Antibody Fv designs against the Trichinella retrovirus-related Pol polyprotein from transposon

Target sequence: MAAVYPLQRVGMDILGPLEKTPSGNRYVLVLTDYFTKWTAAFPLANMEASTVAKVLVEKYIAYFGAPDYLHSDQGRSFEASVVLEMCRLFGIKKT

Starting Fv, numbered sequentially along each chain: VH: EVQLQQSGPVLVKPGASVKISCKASGYTFTSNNMHWVRQSNGKSLEWIGRIDPSDGRTSYKHNFKDKASLTVDKSSSTAYMELHSLTSEDSAVYYCARNSLSYWGQGTTLTVSS VL: QAVVTQESALTTSPGETVTLTCRSSTGAVADRYVANWVQEKPDHLFTGLIAGTSFRYPGVPARFSGSLIGDKAALTITGAQTEDEAIYFCALRTAGHAVFGGGTKLTVL

The two are predicted to dock like this:
């Protein structure tokens, strides 16, 4: 479904496992706003839904605002888990 | 040690269908989408589609919607791509790749005789 | 629909530093993408080198590094070796999607 305004639909994808950084990170969280097409990337220590949700809140939402809908290339089960963790934290609607 | 092992090369006649397999090991199969890519004429890379192994949900590039059918078998950690109504223009090397193209299978050469 | 442009060929010598670039028709790569780099060696052997613009896959030699240079993504090989002769593809990534460049043939003489 096409996005018609910023922060309506944000896609996420996780790259890795990668060579472990000195900070202990082995993954990259990629976030794309489907209206603006702006893409941001953030390092992750692991692929746990709680870790992803925390990084998303602290590194993305804190600066850009909460999206209305979140979509994940990691599959629906993982998508739902991340959205649930985010809903607990900030009350974001899920898709 | 992520590994994607694809089935061997295939020679078929125009109009045939083929099914290419991609057996995954070294990671949790159902927690990552599987992507399929082909390489035509030795250099051009095309994304074909992806499948979510946890529930079988697929997404295809529009020009492959009638050409490719993606499935998985969770019990064997194997992804499949069936290619339909083959023509000589479908001759290419086909790859499975996971996690947004981070790990690639060894490729399956498809030759469609003219 | 972005067009992703790479040098078609580059030549270097063992021990030299060479930089391959990847440009998007839509503007600065960093605004819309992260860059992945893959190496193709003879017999269609594909190996991931870099993901997320600057992160190496496990086992990739440290001479390979990824970065942004101006509006482009870059793959730098510091101290090229003869076995680095290959075709290098850039894939510009969004969440869930990628657009491939045409590949750069690197010759090491």
């Amino acid at each position: 479904m096409a996005a018609v305004y910023p922060l309506q639909r944000v896609g996420m994808d996780i790259l890795g496992p990668l060579e472990k950084t000195p900070s202990g990170n082995r993954y990259v969280l990629v976030l794309t706003d489907y209206f603006t097409k702006w893409t941001a990337a953030f390092p992750l220590a692991n692929m746990e839904a709680s870790t992803v949700a925390k990084v998303l809140v602290e590194k993305y939402i804190a600066y850009f605002g909460a999206p209305d809908y979140l979509h994940s290339d990691q599959g629906r089960s993982f998508e739902a888990s991340v959205v649930l963790e985010m809903c607990r934290l900030f009350g974001i609607k899920k898709t | 040690e992520v590994q994607l092992q694809q089935s061997g090369p295939v020679l078929v006649k125009p109009g045939a269908s083929v099914k290419i397999s991609c057996k995954a090991s070294g990671y949790t199969f159902t927690s990552n989408n599987m992507h399929w890519v082909r390489q035509s004429n030795g250099k051009s890379l095309e994304w074909i589609g992806r499948i979510d192994p946890s529930d079988g949900r697929t997404s295809y590039k529009h020009n492959f919607k009638d050409k490719a059918s993606l499935t998985v078998d969770k019990s064997s950690s194997t992804a499949y791509m069936e290619l339909h109504s083959l023509t000589s223009e479908d001759s290419a090397v086909y790859y499975c790749a996971r996690n947004s193209l981070s790990y690639w299978g060894q490729g399956t050469t498809l030759t469609v005789s003219s | 629909q972005a067009v992703v442009t790479q040098e078609s060929a580059l030549t270097t010598s063992p021990g030299e530093t060479v930089t391959l670039t990847c440009r998007s028709s839509t503007g600065a790569v960093a605004d819309r993408y992260v860059a992945n780099w893959v190496q193709e060696k003879p017999d269609h052997l594909f190996t991931g080198l870099i993901a997320g613009t600057s992160f190496r896959y496990p086992g990739v030699p440290a001479r390979f590094s990824g970065s942004l240079i101006g509006d482009k993504a870059a793959l730098t090989i510091t101290g090229a070796q003869t076995e680095d002769e290959a075709i290098y593809f850039c894939a510009l990534r969004t969440a869930g999607h990628a657009v491939f460049g045409g590949g750069t043939k690197l010759t090491v003489l």

All structures and binding effects described here were computed, not measured.

1. In heavy-chain p.Asp52Gly/light-chain p.Gly96Phe, the aspartate had grazed target Gly75 and Arg76, and the glycine backbone had hydrogen-bonded to target Asp13. The variant was predicted to bind more tightly than the starting design and became the parent sequence. Phe96 packed against target Gly11, Thr32 and Tyr34, while heavy-chain Asn33 and Arg50 engaged target Asp13. Burial of the ring and extra room at heavy-chain 52 may both have helped.

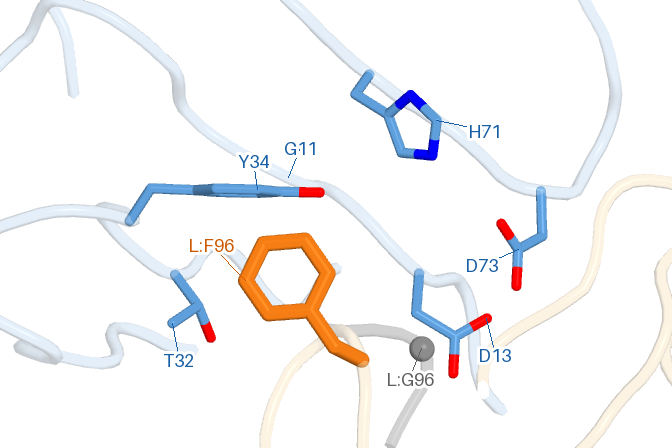
Light-chain p.Gly96Phe (old side chain gray, new orange) with target Gly11, Asp13, Thr32 and Tyr34 (blue). Only one of the repeated predictions is pictured each time, with dashes for its possible hydrogen bonds; only those that persist from model to model count as bonds in the text.

2. Heavy-chain p.Gly52Ile/light-chain p.Arg93Phe replaced a glycine beside target Asp73 and an arginine salt-bridged to target Asp13. The variant was expected to bind far more weakly than the parent sequence. Ile52 pressed against target Asp73, Phe93 only brushed target Thr39, and heavy-chain Arg50 lost both its salt bridges. Depriving two target aspartates of these positive partners was the likely cost.

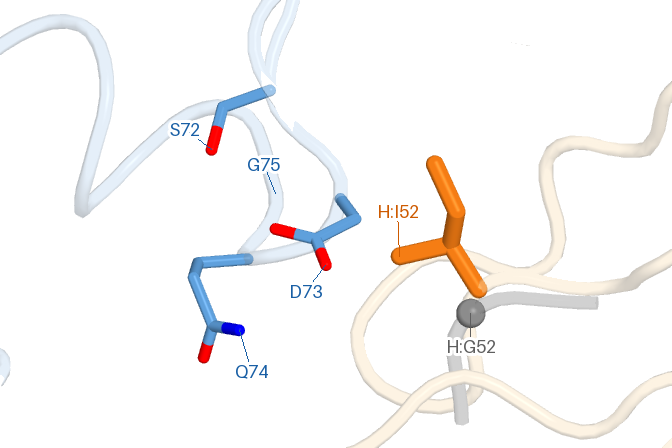
Heavy-chain p.Gly52Ile with target Ser72 through Gly75.

3. Before heavy-chain p.Ser59Arg/light-chain p.Phe55Met, the serine had scarcely reached target Asp73, and the phenylalanine had covered target Leu18, Thr21, Val28 and Pro43. The modeled variant associated more readily than the parent sequence and replaced it. Arg59 formed a salt bridge with target Asp73 and a hydrogen bond with target Tyr34, while Met55 retained target Leu18. The added charge pair plausibly contributed.

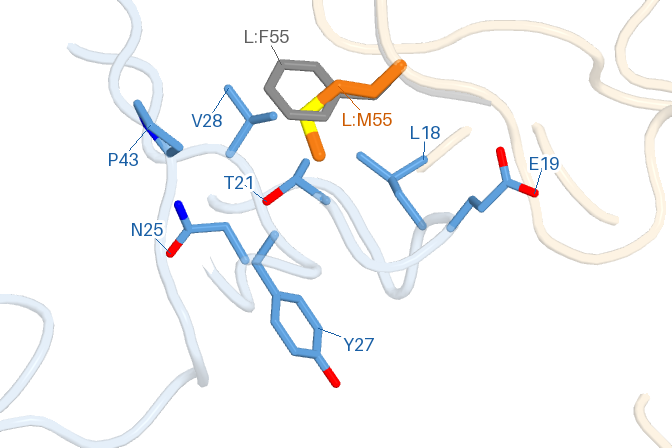
Light-chain p.Phe55Met with target Leu18, Thr21, Val28 and Pro43.

4. This round combined heavy-chain p.Gly52Met/p.Asp55Lys/p.Arg57Lys with light-chain p.Val34Leu. Only Arg57 had made substantial contacts, including a hydrogen bond to the target Ser72 backbone and a salt bridge with target Glu79. In the model, the mutations appeared to impair binding severely. No reliable pose emerged, so contacts could not explain the result.

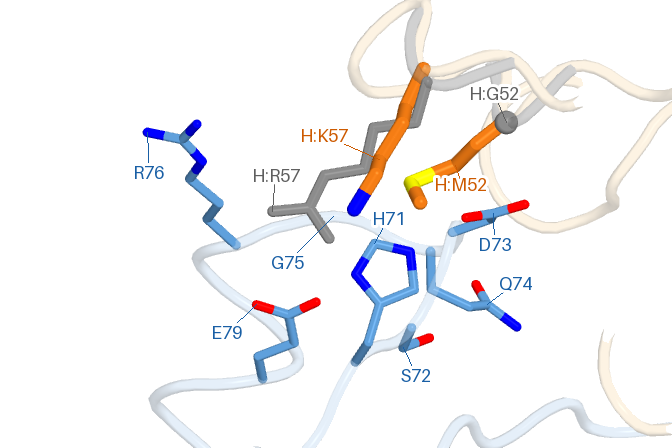
Heavy-chain p.Gly52Met/p.Arg57Lys, laid onto the parent pose, with target Ser72, Asp73 and Glu79.

5. Heavy-chain p.Asn99Ala accompanied light-chain p.Asp31Phe/p.Arg32Tyr/p.Thr94Val. The asparagine had hydrogen-bonded to target Asp13 and the Ile14 backbone, and the light-chain residues had touched target Thr32 and Lys37 through Thr39. The predicted complex was much weaker than that of the parent sequence. The aromatics preserved the backbone bonds to target Thr39, but Ala99 made no lasting contact and Val94 only grazed target Thr32. Lost hydrogen bonds and looser packing probably both mattered.

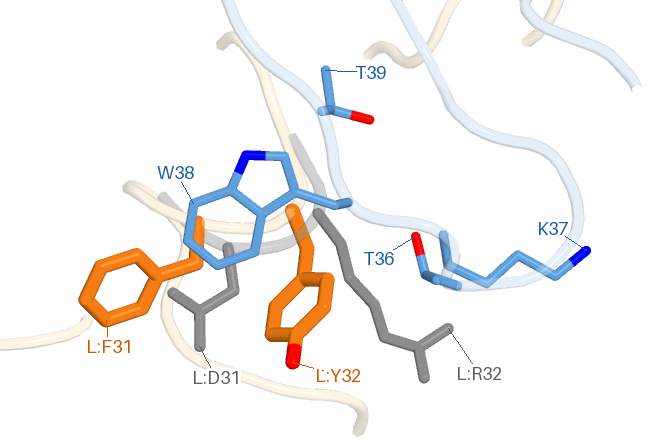
Light-chain p.Asp31Phe/p.Arg32Tyr with target Thr36 through Thr39.

6. Light-chain p.Val34Ile/p.Gly52Gln enlarged two residues that had lightly touched the target strands around Leu15. The variant was expected to bind more weakly than the parent sequence. Ile34 packed against target Leu15 and Val30, and Gln52 against target Val28 and Ala41. These gains did not explain the decline, though placing a polar amide against nonpolar residues may have been costly.

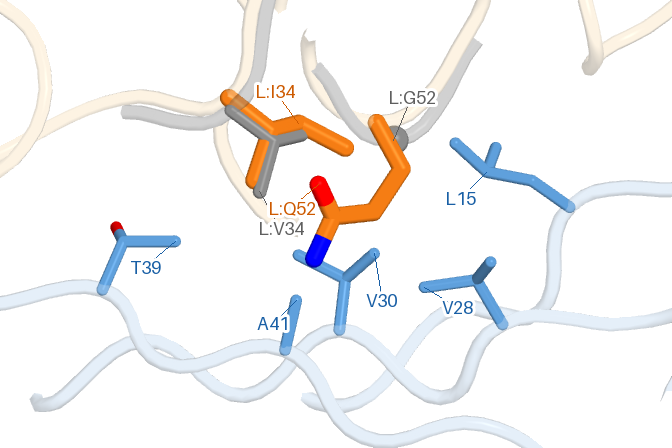
Light-chain p.Val34Ile/p.Gly52Gln with target Leu15, Val28, Val30 and Ala41.

7. Heavy-chain p.Gly52Asn/p.Arg59Ser/p.Asn99His came with light-chain p.Met55Ile. Gly52 and Arg59 had faced target Asp73, Asn99 had bonded to target Asp13 and Ile14, and Met55 had rested on target Leu18. The modeled variant associated far less readily than the parent sequence. His99 and Ile55 kept their predecessors' contacts and Asn52 bonded to the target Asp73 backbone, but Ser59 disengaged. Its missing salt bridge was a likely contributor.

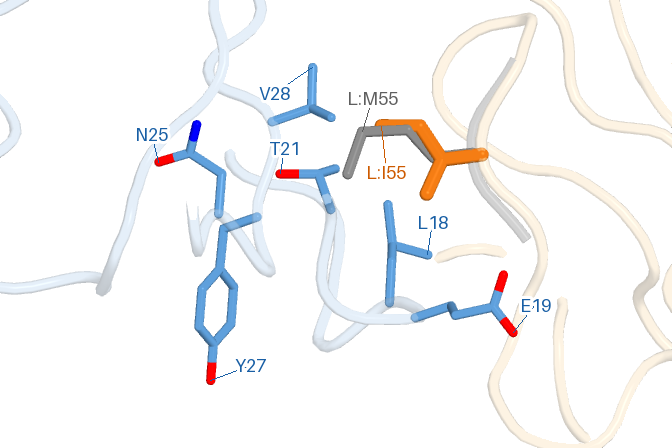
Light-chain p.Met55Ile with target Leu18, Thr21 and Val28.

8. Heavy-chain p.Gly52Tyr/p.Arg59Lys altered the glycine near target Asp73 and the arginine holding target Tyr34 and Asp73. As modeled, the pair appeared to impair binding. Tyr52 lay along target Asp73 through Gly75, but Lys59 found no stable partner and heavy-chain Asn99 lost its bond to target Asp13. Positive charge alone seemed insufficient at position 59, at least alongside the tyrosine.

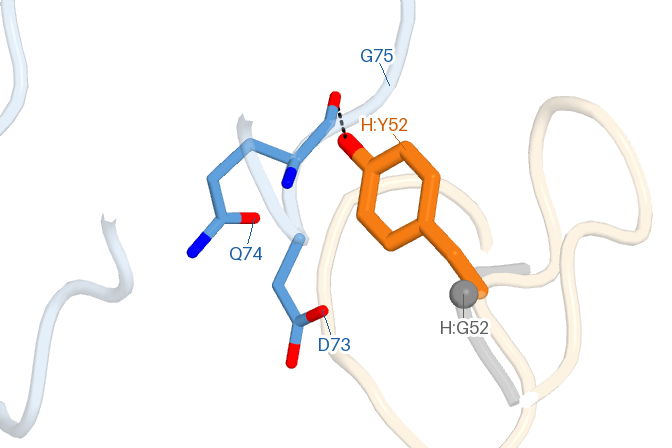
Heavy-chain p.Gly52Tyr with target Asp73, Gln74 and Gly75.

9. Heavy-chain p.Asp55Asn/p.Leu101Ser joined light-chain p.Arg32Phe/p.Thr94Leu. Asp55 had skimmed the target Asp73 loop, Leu101 had lacked steady contact, and Arg32 and Thr94 had packed against target Lys37 and Thr32, respectively. The variant was predicted to bind more tightly than the parent sequence and replaced it. Phe32 covered target Lys37 and Trp38, Leu94 retained target Thr32, and the heavy-chain pair remained peripheral. Aromatic packing may have helped, as may removing like charges near target Lys37 and Asp73.

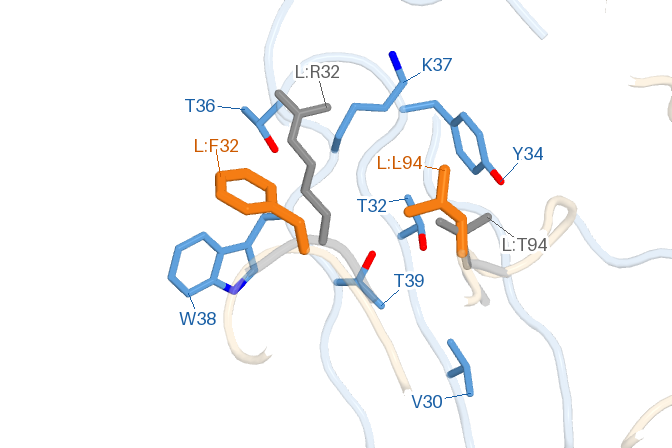
Light-chain p.Arg32Phe/p.Thr94Leu with target Thr32, Lys37 and Trp38.

10. Heavy-chain p.Arg59Ser was paired with light-chain p.Phe32Gly/p.Met55Ile/p.Phe96Ile. The old residues' partners had included target Asp73, Trp38, Leu18 and Tyr34, respectively. Far weaker binding was expected than for the parent sequence. The variant could not be placed with confidence, but removing a salt bridge and two interface rings together was a plausible cause.

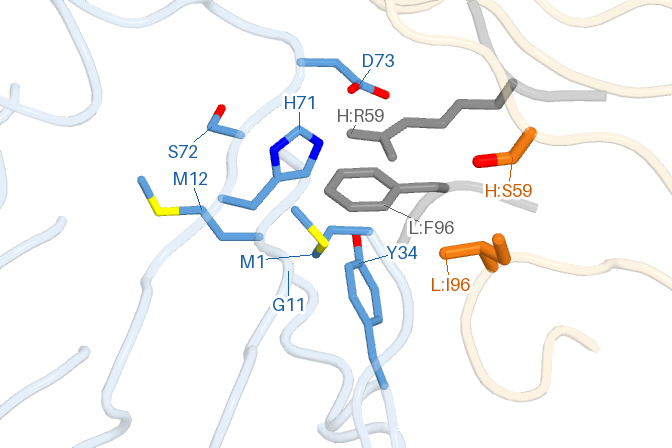
Heavy-chain p.Arg59Ser/light-chain p.Phe96Ile with target Tyr34, His71 and Asp73.

11. Light-chain p.Phe32Tyr/p.Val34Ile/p.Leu94Val/p.His97Gly changed residues that had packed against target Trp38, Val30, Thr32 and Tyr34, respectively. The variant was computed to associate much less readily than the parent sequence. Its pose was uncertain. Removing the histidine, which had also hydrogen-bonded to target Tyr34, was the least conservative mutation, but its effect was not isolated.

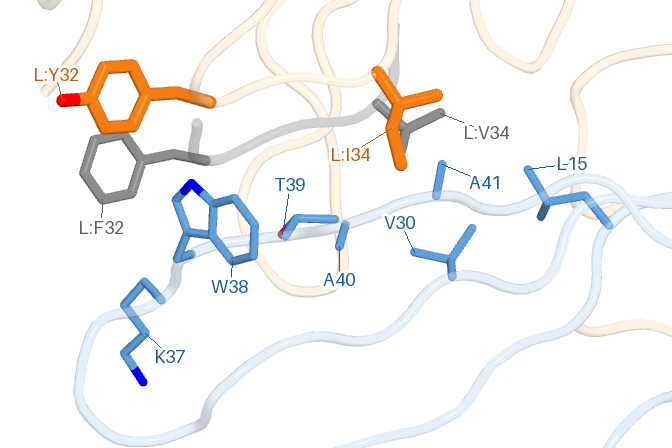
Light-chain p.Phe32Tyr/p.Val34Ile with target Val30, Lys37 and Trp38.

12. Heavy-chain p.Gly52Leu/p.Asn99Leu was combined with light-chain p.Val34Ile/p.Met55Ser. These positions had contacted target Asp73, Asp13, Val30 and Leu18, respectively. The mutations appeared to impair modeled binding greatly. Leu52 reached target Gly75 and Ile34 packed more broadly, but Leu99 disengaged and Ser55 gave up target Thr21 and Arg26. Heavy-chain Arg50 and Arg57 lost salt bridges to target Asp13 and Glu79, suggesting that added packing could not replace the polar network.

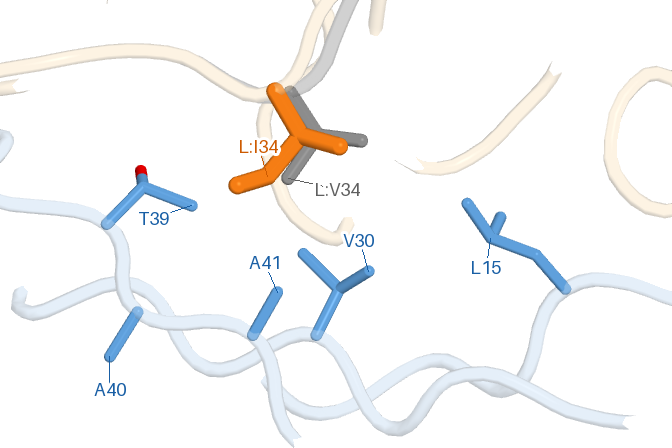
Light-chain p.Val34Ile with target Val30, Thr39 and Ala41.

13. Heavy-chain p.Gly52Tyr/p.Asn55Tyr/p.Ser100Gly accompanied light-chain p.Arg93Phe. Gly52 and Asn55 had brushed target Asp73, Ser100 had bonded to the target Gly16 backbone, and Arg93 had paired with target Asp13. The predicted complex was far weaker than that of the parent sequence. Both tyrosines met target Gln74, but Gly100 and Phe93 lost the earlier bonds, and heavy-chain Arg57 released target Ser72 and Glu79. Broken charge pairs were again the likely cost.

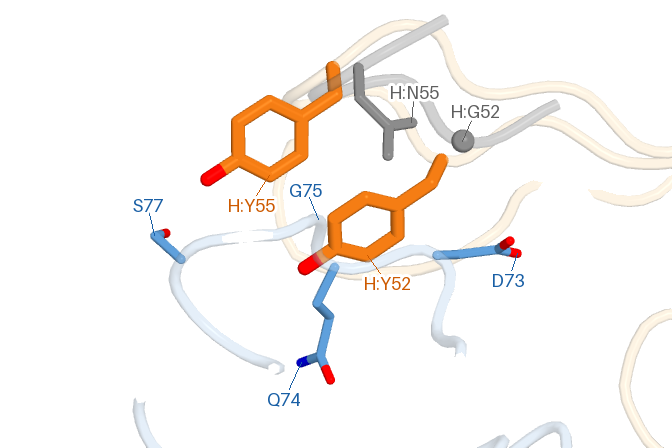
Heavy-chain p.Gly52Tyr/p.Asn55Tyr with target Asp73, Gln74 and Gly75.

14. In light-chain p.Met55Asn/p.Phe96Ile, the methionine had lain against target Leu18, Thr21 and Arg26, and the phenylalanine among target Met1, Gly11, Tyr34 and His71 through Asp73. The variant was expected to bind much more weakly than the parent sequence. No dependable pose was obtained. Asparagine may have been too polar for the first site, and isoleucine too small for the second.

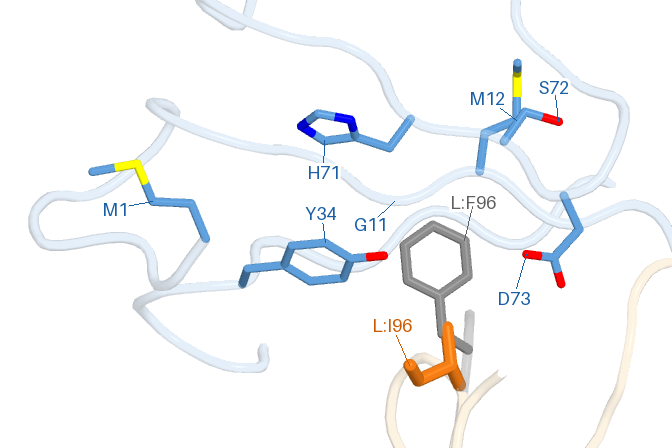
Light-chain p.Phe96Ile with target Met1, Gly11, Tyr34 and His71.

15. Heavy-chain p.Gly52Leu/p.Asn99Leu came with light-chain p.Tyr57Trp/p.Leu94Arg. The old residues had touched target Asp73, Asp13, Leu18 and Thr32, respectively. The modeled variant associated less readily than the parent sequence. Trp57 spread over target Gly16 through Leu18 and Arg94 reached target Lys37, but Leu99 made no stable contact. The salt bridges lost in round 12 disappeared again, implicating the shared heavy-chain pair.

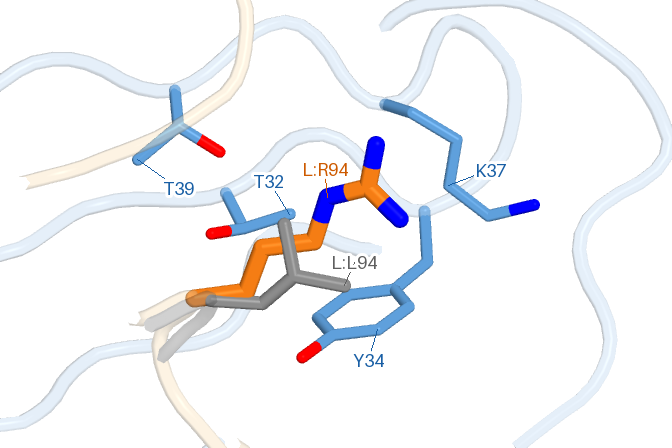
Light-chain p.Leu94Arg with target Thr32 and Lys37.

The best design came from round 9, with a confidently modeled interface and far better predicted binding than the start. It carried heavy-chain p.Asp52Gly/p.Asp55Asn/p.Ser59Arg/p.Leu101Ser and light-chain p.Arg32Phe/p.Phe55Met/p.Thr94Leu/p.Gly96Phe.

Final sequence: VH: EVQLQQSGPVLVKPGASVKISCKASGYTFTSNNMHWVRQSNGKSLEWIGRIGPSNGRTRYKHNFKDKASLTVDKSSSTAYMELHSLTSEDSAVYYCARNSSSYWGQGTTLTVSS VL: QAVVTQESALTTSPGETVTLTCRSSTGAVADFYVANWVQEKPDHLFTGLIAGTSMRYPGVPARFSGSLIGDKAALTITGAQTEDEAIYFCALRLAFHAVFGGGTKLTVL

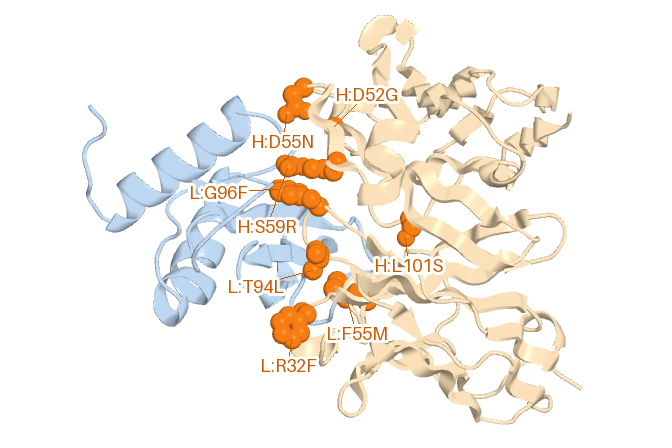
The final complex, with the target pale blue, the binder pale orange and side chains that differ from the start as orange spheres.

No mutation was tested alone, so preferences at individual positions remained inferences. The predictions favored arginines facing the target's acidic residues: heavy-chain Arg50 and light-chain Arg93 at target Asp13, heavy-chain Arg50 and Arg59 at target Asp73, and heavy-chain Arg57 at target Glu79. Small polar side chains, heavy-chain Asn99 and Ser100, added hydrogen bonds to target Asp13 and the nearby backbone.

On the light chain, the predictions favored Phe96 and His97 against target Tyr34, Phe32 against target Lys37 and Trp38, Leu94 on target Thr32, and Met55 on target Leu18. Backbone hydrogen bonds to target Glu19 and Thr39 accompanied this packing.

They disfavored trading polar contacts for hydrophobic bulk, especially at heavy-chain 99 and light-chain 93. Every variant that enlarged heavy-chain Gly52 or light-chain Val34, or replaced heavy-chain Arg59 or light-chain Met55 or Phe96, was predicted to bind more weakly, even when it gained contacts.